Designing an antibody Fv against YqfC

YqfC is a sporulation protein from Clostridia, and the sequence used here may be one domain of it. The site spans several strands and adjoining loops, mixing tyrosines and isoleucines with acidic and basic side chains.

Target sequence: MSWEPKKTAVSALGLPRDVILGDVLISFVGRSQVNVENYRSILIYTDTLIKLQARNCKVVIHGARLKIDYYTAEEMKITGQVGSLEFET

Starting Fv: VH: EVQLQQSGPELVKPGASVKISCKASGYDITESAMNWVKQSHGKSLEWIGDILPSVDLTSYNQKFKARATLTVDKSSSTAYMELRSLTSEDSAVYYCVKINFDGDRGELIAVWGTGTTVTVSS VL: DIVMTQSPASLAVSLGQRATISCRASKSVTHRGRNKLHWYQQKPGQPPKLLIYLASKLHSGVPVRFSGSGSGTDFTLNIHPVEEEDVATYYCQHRGRTQLTFGSGTKLEIK

A model of the two together, with the target as the first chain:
């Protein structure tokens, strides 16, 4: 069950929600780059499919020539030709 | 409780290689990256690299990239760091370090191994 | 690559007084309001242990006499009051996109 009081308190204090709540943050540079923050683990990594575990979902990225350019404990940069991104629960 | 038990001290000759083990217990070694860090006699800590075993990704400090190899044996829950072409400057204590971010608690986790002293004979 | 410079390299502080340790990064380590700067304590003969993460958050079990502050490029670790068990070397640490770096270390002694 999602919890709601923490989200409400974060909004009232004006803090960035993704920093406090650990929600996955996904940003794009066109279809050539995807940056993912607050991921937990990498489940699948191929040149056509990258699947990540996030807090409340899995992030599934389909494409061609997909490559993890760099990663840290909580962020990564994916390059290549991004075809689609979907969430699984 | 997460614990990282490292192999014992090594005395090696210049030009040789050393392979240090780091046995993980208390968690699934594939869940997070394993880092390796060098500490020379009271000096600052130097990161060697990390390995993410679930997908066999590695990152290296450029200083060590030509000489270091990081691997994980998932079946024995053991990470390895091999360092080749040793010189006296490689005499140091080497640590494995589990570093991960617990997204549910918003907390960084860092668990250090017991340390392995490597002495390159002079 | 980011260079982490600590000051002072060593300090001696009387029991019960305040120790202040600085860490300066060569570029900002703040991203989306998250200060990606951490502090470790290494007592003689032991591995380092995490003290403070994300500049100001205490790791579980760390006494409240430790505190951290700062953002961007300038960060501070404070210990008040200093106790005998705090004799150690303190390191700041950052993980960037390609490199993980530690500061040069600050050795704390009791006067």
């Amino acid at each position: 069950m999602s919890w709601e009081p923490k989200k409400t308190a974060v909004s009232a204090l004006g803090l960035p929600r993704d920093v406090i709540l650990g929600d996955v943050l996904i940003s794009f540079v066109g279809r050539s780059q995807v940056n993912v923050e607050n991921y937990r683990s990498i489940l699948i990594y191929t040149d056509t499919l990258i699947k990540l575990q996030a807090r409340n979902c899995k992030v599934v990225i389909h494409g061609a020539r997909l490559k993890i350019d760099y990663y840290t404990a909580e962020e990564m940069k994916i390059t290549g030709q991004v075809g689609s991104l979907e969430f699984e629960t | 409780e997460v614990q990282l038990q490292q192999s014992g001290p090594e005395l090696v000759k210049p030009g040789a290689s050393v392979k240090i083990s780091c046995k993980a217990s208390g968690y699934d070694i594939t869940e997070s990256a394993m880092n390796w860090v060098k500490q020379s006699h009271g000096k600052s800590l130097e990161w060697i690299g990390d390995i993410l075993p679930s997908v066999d990704l590695t990152s290296y400090n450029q200083k060590f990239k030509a000489r270091a190899t990081l691997t994980v044996d998932k079946s024995s829950s053991t990470a390895y760091m091999e360092l080749r072409s040793l010189t006296s400057e490689d005499s140091a204590v080497y640590y494995c370090v589990k570093i991960n971010f617990d997204g549910d608690r918003g907390e960084l986790i860092a668990v250090w191994g017991t340390g392995t002293t490597v002495t390159v004979s002079s | 690559d980011i260079v982490m410079t600590q000051s002072p390299a060593s300090l001696a502080v009387s029991l019960g007084q305040r120790a202040t340790i600085s860490c300066r990064a060569s570029k900002s380590v703040t991203h989306r309001g998250r200060n990606k700067l951490h502090w470790y304590q290494q007592k003689p003969g032991q591995p380092p242990k995490l003290l403070i993460y994300l500049a100001s958050k205490l790791h579980s079990g760390v006494p409240v006499r430790f505190s951290g502050s700062g953002s961007g490029t300038d960060f501070t670790l404070n210990i008040h009051p200093v106790e005998e068990e705090d004799v150690a070397t303190y390191y700041c640490q950052h993980r960037g996109r390609t490199q993980l770096t530690f500061g040069s270390g600050t050795k704390l002694e009791i006067k």

Every structure and binding effect here is a computer prediction, with nothing measured. Numbering runs sequentially along each chain. Each round is compared with the incumbent, the best design so far, and its mutations are kept only where stated.

When light-chain threonine 30 to isoleucine, arginine 34 to lysine and arginine 97 to proline enter the starting design, predicted binding is essentially unchanged. Position 34 trades a hydrogen bond to target Asn38 for a salt bridge to Glu37. The proline still rests against target Tyr70 but gives up arginine's hydrogen bond there and its salt bridge to Glu75. Position 30 makes no lasting contact, and the other changes may cancel.

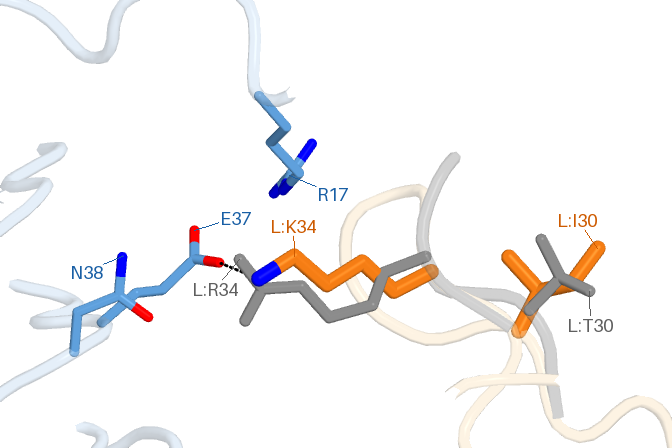
Light-chain arginine 34 to lysine and threonine 30 to isoleucine, with old side chains in gray overlaid on the new pose, new ones in orange, and target Arg17, Glu37 and Asn38 in blue. Each close-up shows one of several predicted models, with close polar atoms joined by dashes; the text counts only contacts that most of the models share.

Heavy-chain alanine 33 to isoleucine and glycine 103 to valine are predicted to leave the Fv binding more tightly. Both positions had little contact before. Now the isoleucine lies against target Tyr71, Thr72 and Ala73, and the valine against Asn38 and Arg40. The branched side chains probably fill empty space, and both are kept.

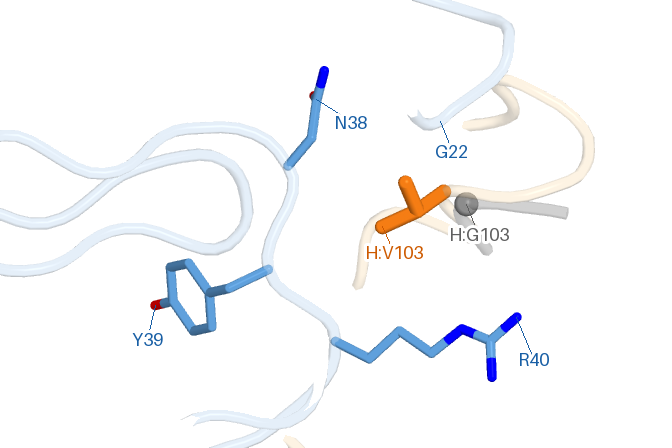
Heavy-chain glycine 103 to valine, with target Asn38 and Arg40.

If heavy-chain isoleucine 33 to alanine and valine 103 to alanine are made, binding is expected to be compromised. Position 33 only grazes target Tyr71, and position 103 exchanges target Asn38 and Arg40 for Arg55. A methyl group seems too small at one or both places.

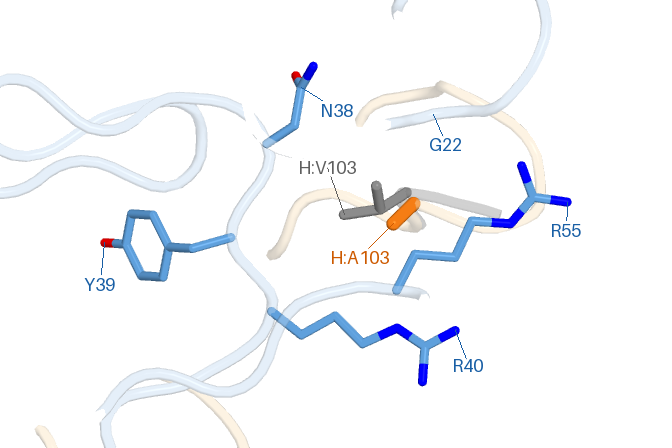
Heavy-chain valine 103 to alanine, with target Asn38, Arg40 and Arg55.

Introduced together, heavy-chain valine 55 to alanine and light-chain arginine 34 to lysine improve modelled binding. The alanine retains target Tyr45 but releases Ile42, while the lysine again swaps target Asn38 for a salt bridge to Glu37. That charge pair may help, although it brought no net gain alongside the first round's other mutations. Both are kept.

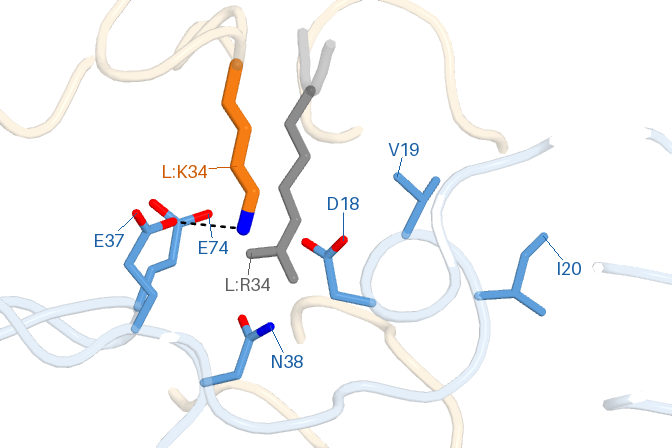
Light-chain arginine 34 to lysine, with target Glu37 and Asn38.

When heavy-chain threonine 58 to valine and arginine 105 to serine join light-chain arginine 95 to lysine, predicted binding weakens. The heavy-chain positions have little contact either way. The lysine stays against target Thr72 but loses arginine's hydrogen bond to the Tyr71 backbone, and the pose shifts, suggesting that this bond helps seat the Fv.

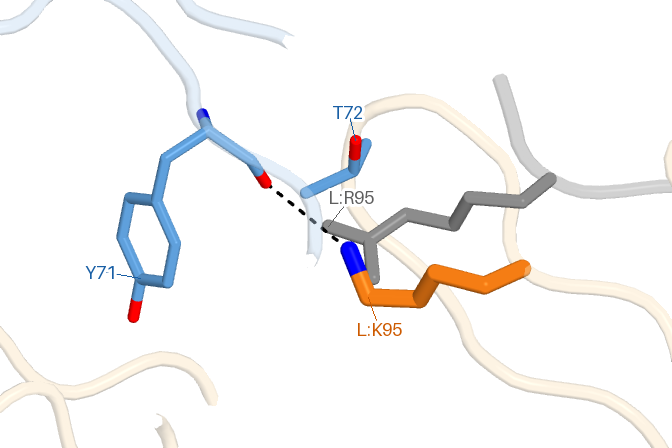
Light-chain arginine 95 to lysine, with target Tyr71 and Thr72.

Heavy-chain leucine 52 to methionine, alanine 55 to valine and phenylalanine 101 to tryptophan are expected to leave binding about as tight. Methionine covers target Ile42 and Tyr71 as leucine did, and valine regains Ile42. Tryptophan replaces packing against target Asn38 with a hydrogen bond and reaches Glu74. Heavy-chain Ser59 loses its hydrogen bond to target Tyr71, perhaps offsetting these gains.

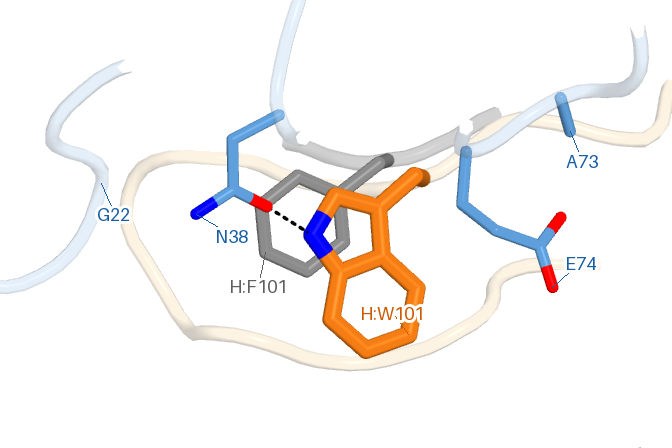
Heavy-chain phenylalanine 101 to tryptophan, with target Asn38 and Glu74.

If heavy-chain valine 103 to phenylalanine and light-chain lysine 36 to tyrosine are made, predicted binding is severely compromised. Tyrosine touches target Glu74 but cannot replace lysine's salt bridges to Glu74 and Glu75. Phenylalanine trades target Arg55 for Tyr39, and heavy-chain Asp104 loses its salt bridge to target Arg40. Lost charge pairing is a likely cause.

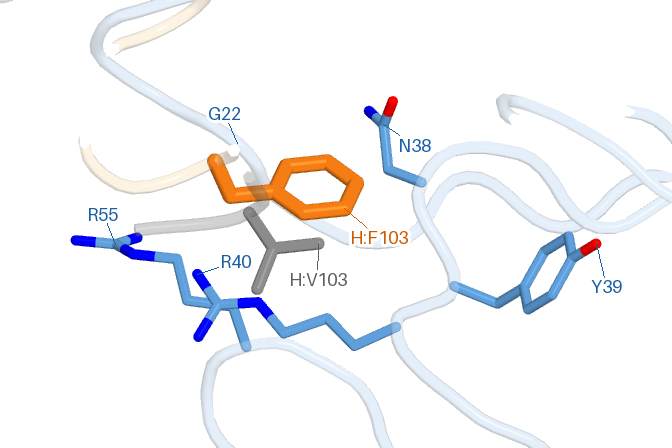
Heavy-chain valine 103 to phenylalanine, with target Tyr39, Arg40 and Arg55.

In the incumbent, heavy-chain valine 103 to glutamate and light-chain arginine 97 to leucine greatly impair computed binding. Glutamate adds a salt bridge to target Arg40 while heavy-chain Asp104 loses its own, so the adjacent acids may compete. Leucine stays against target Tyr70 without arginine's hydrogen bond. Either mutation could be responsible.

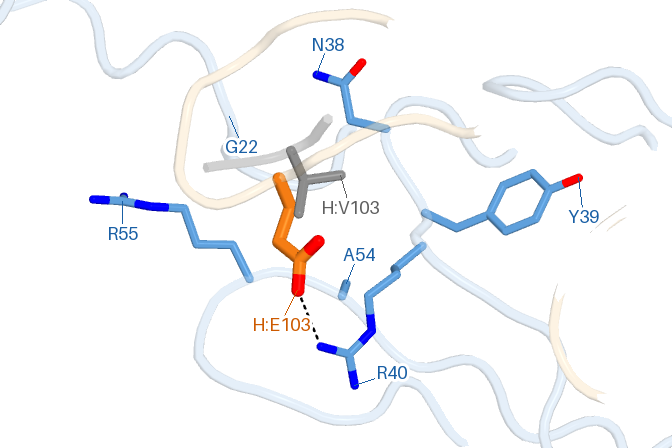
Heavy-chain valine 103 to glutamate, with target Arg40, Ala54 and Arg55.

When heavy-chain serine 54 to threonine and leucine 57 to histidine are introduced, modelled binding weakens. Threonine meets target Ile42 and Ile44, where serine only brushed Ile42. Histidine hydrogen-bonds to target Tyr71 but abandons leucine's contacts with Tyr45 and Ile68, a patch that probably prefers a nonpolar partner.

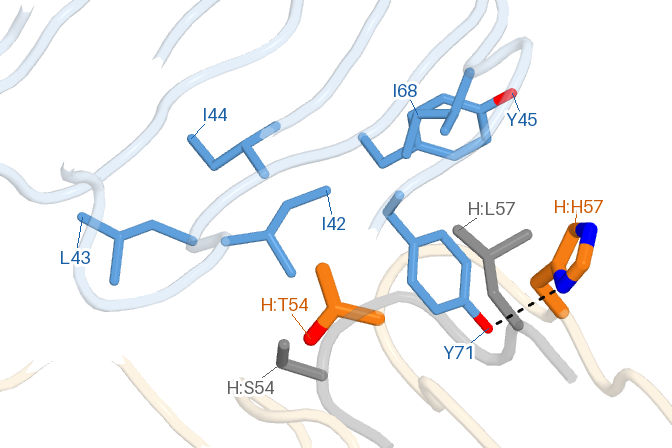
Heavy-chain leucine 57 to histidine and serine 54 to threonine, with target Ile42, Tyr45, Ile68 and Tyr71.

Heavy-chain leucine 52 to methionine, with light-chain lysine 36 to arginine and arginine 97 to proline, is predicted to tighten binding. Methionine preserves contact with target Ile42 and Tyr71. The new arginine pairs with target Glu37 and Glu74 instead of Glu74 and Glu75, while light-chain His31 and His38 gain hydrogen bonds to target Glu75 and Glu74, respectively. Proline stays against target Tyr70 and removes a positive charge near Lys77. Better charge matching may explain the gain, though no mutation is tested alone. All three are kept.

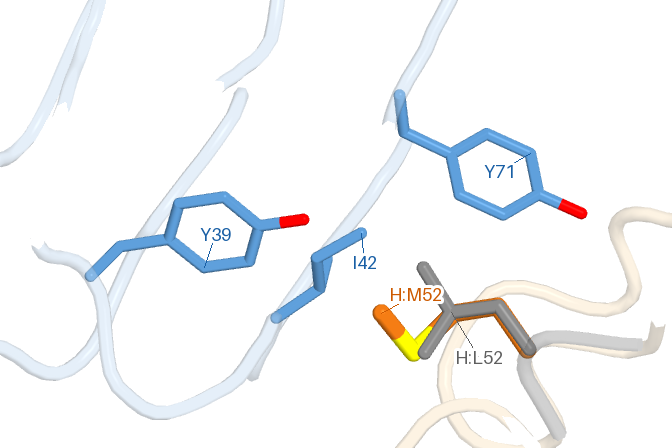
Heavy-chain leucine 52 to methionine, with target Tyr39, Ile42 and Tyr71.

If heavy-chain isoleucine 99 to valine and phenylalanine 101 to tryptophan are made, binding is expected to be largely untouched. Position 99 still only skims target Ala73. Tryptophan leaves target Gly22, hydrogen-bonds to Asn38 and reaches Ala73 and Glu74, but light-chain His38 loses its bond to target Glu74, apparently an even exchange.

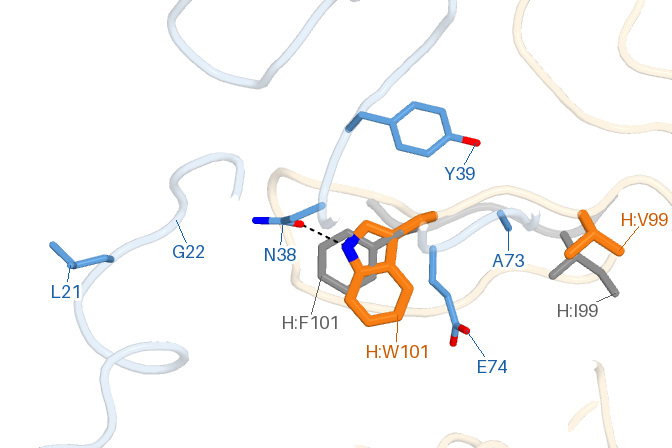
Heavy-chain phenylalanine 101 to tryptophan and isoleucine 99 to valine, with target Asn38, Ala73 and Glu74.

Introduced together, heavy-chain serine 54 to phenylalanine and arginine 105 to methionine have no clear effect on predicted binding. The ring lies along target Ile42, Leu43 and Ile44, which may compensate for serine's lost hydrogen bond to the Ile42 backbone. Position 105 still has no stable partner.

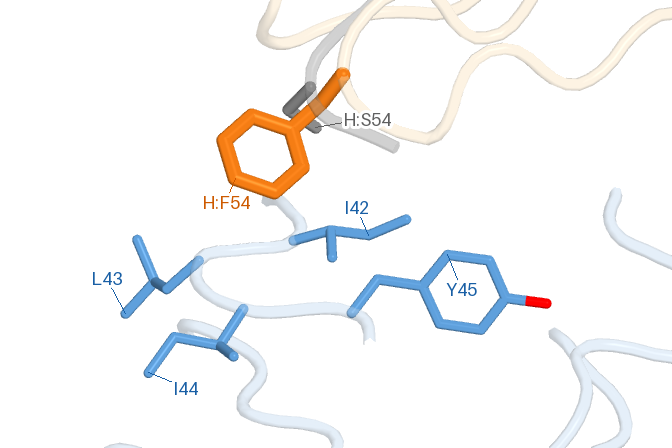
Heavy-chain serine 54 to phenylalanine, with target Ile42, Leu43 and Ile44.

When heavy-chain alanine 55 to valine and isoleucine 99 to valine enter the incumbent, computed binding is essentially unchanged. Alanine already reaches target Ile42 and Tyr45 in this design, so valine seems to add little. Position 99 remains at the fringe of target Ala73.

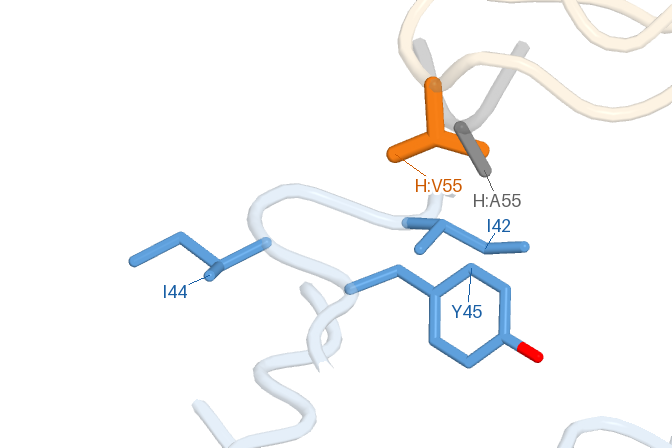
Heavy-chain alanine 55 to valine, with target Ile42 and Tyr45.

Heavy-chain valine 103 to threonine and glycine 106 to serine are predicted to leave binding about as tight. Threonine, shaped like valine, keeps target Arg40 and Arg55, loses Tyr39 and hydrogen-bonds to Arg40. Serine bonds to the backbone of target Val19, where glycine merely grazed Gly22. The new bonds may only repay the cost of shedding water.

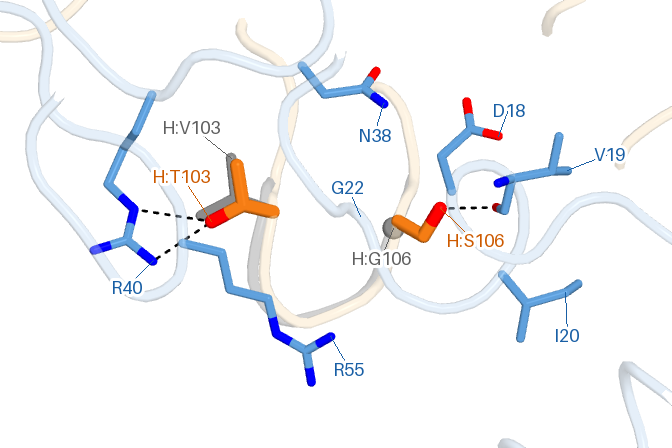
Heavy-chain valine 103 to threonine and glycine 106 to serine, with target Val19, Arg40 and Arg55.

If heavy-chain serine 54 to threonine and leucine 108 to threonine are combined with light-chain proline 97 to tyrosine, binding is expected to suffer. Position 54 touches target Ile42 but loses the bond to its backbone. The previously marginal position 108 hydrogen-bonds to target Glu74 as light-chain His38 lets go of it. Tyrosine keeps target Tyr70 and bonds to Asp69. These exchanges do not clearly explain the decline.

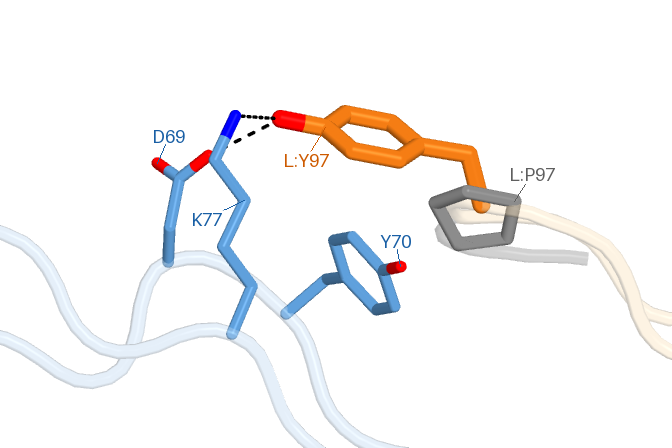
Light-chain proline 97 to tyrosine, with target Asp69, Tyr70 and Lys77.

In the incumbent, heavy-chain alanine 55 to valine and isoleucine 99 to valine, with light-chain valine 29 to alanine, have no appreciable effect on modelled binding. Position 55 adds target Ile44 to Ile42 and Tyr45, and the other two hardly engage the target before or after. Light-chain Arg36 loses its salt bridge to target Glu37, possibly cancelling the extra packing.

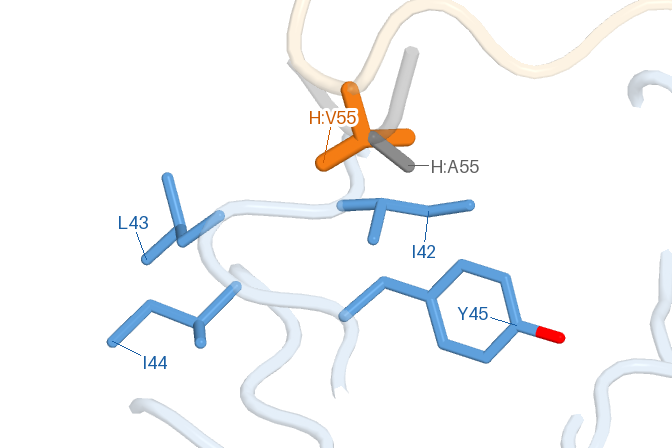
Heavy-chain alanine 55 to valine, with target Ile42, Ile44 and Tyr45.

The best design comes from the tenth round and is predicted to bind far better than the start, with a confidently modelled interface. Its new residues are heavy-chain Ile33, Met52, Ala55 and Val103, and light-chain Lys34, Arg36 and Pro97.

Final Fv: VH: EVQLQQSGPELVKPGASVKISCKASGYDITESIMNWVKQSHGKSLEWIGDIMPSADLTSYNQKFKARATLTVDKSSSTAYMELRSLTSEDSAVYYCVKINFDVDRGELIAVWGTGTTVTVSS VL: DIVMTQSPASLAVSLGQRATISCRASKSVTHRGKNRLHWYQQKPGQPPKLLIYLASKLHSGVPVRFSGSGSGTDFTLNIHPVEEEDVATYYCQHRGPTQLTFGSGTKLEIK

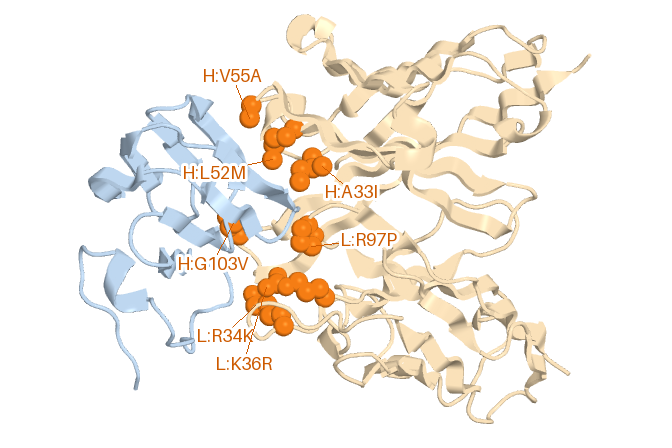
The final complex, with the target pale blue, the Fv pale orange and side chains that differ from the start as orange spheres.

The predictions favor nonpolar cover around target Tyr71 from heavy-chain Ile33, Leu57 and a methionine or leucine at 52, supported by hydrogen bonds from heavy-chain Asp50 and Ser59 and light-chain Arg95. Near target Asn38 and Arg40, they favor an aromatic ring at heavy-chain 101, a compact valine or threonine at 103, and aspartate at 104. Target Glu37, Glu74 and Glu75 suit positive charges at light-chain 32, 34 and 36, with histidines nearby, while light-chain Pro97 fits against target Tyr70.

Although the mutations were tried in groups, the predictions argue against phenylalanine or glutamate at heavy-chain 103, alanine at both 33 and 103, histidine at 57 and threonine at 54. On the light chain, they discourage removing the charge at 36 or replacing Arg95. Extra bulk at heavy-chain 55 or 101 appears tolerated but brings no predicted gain.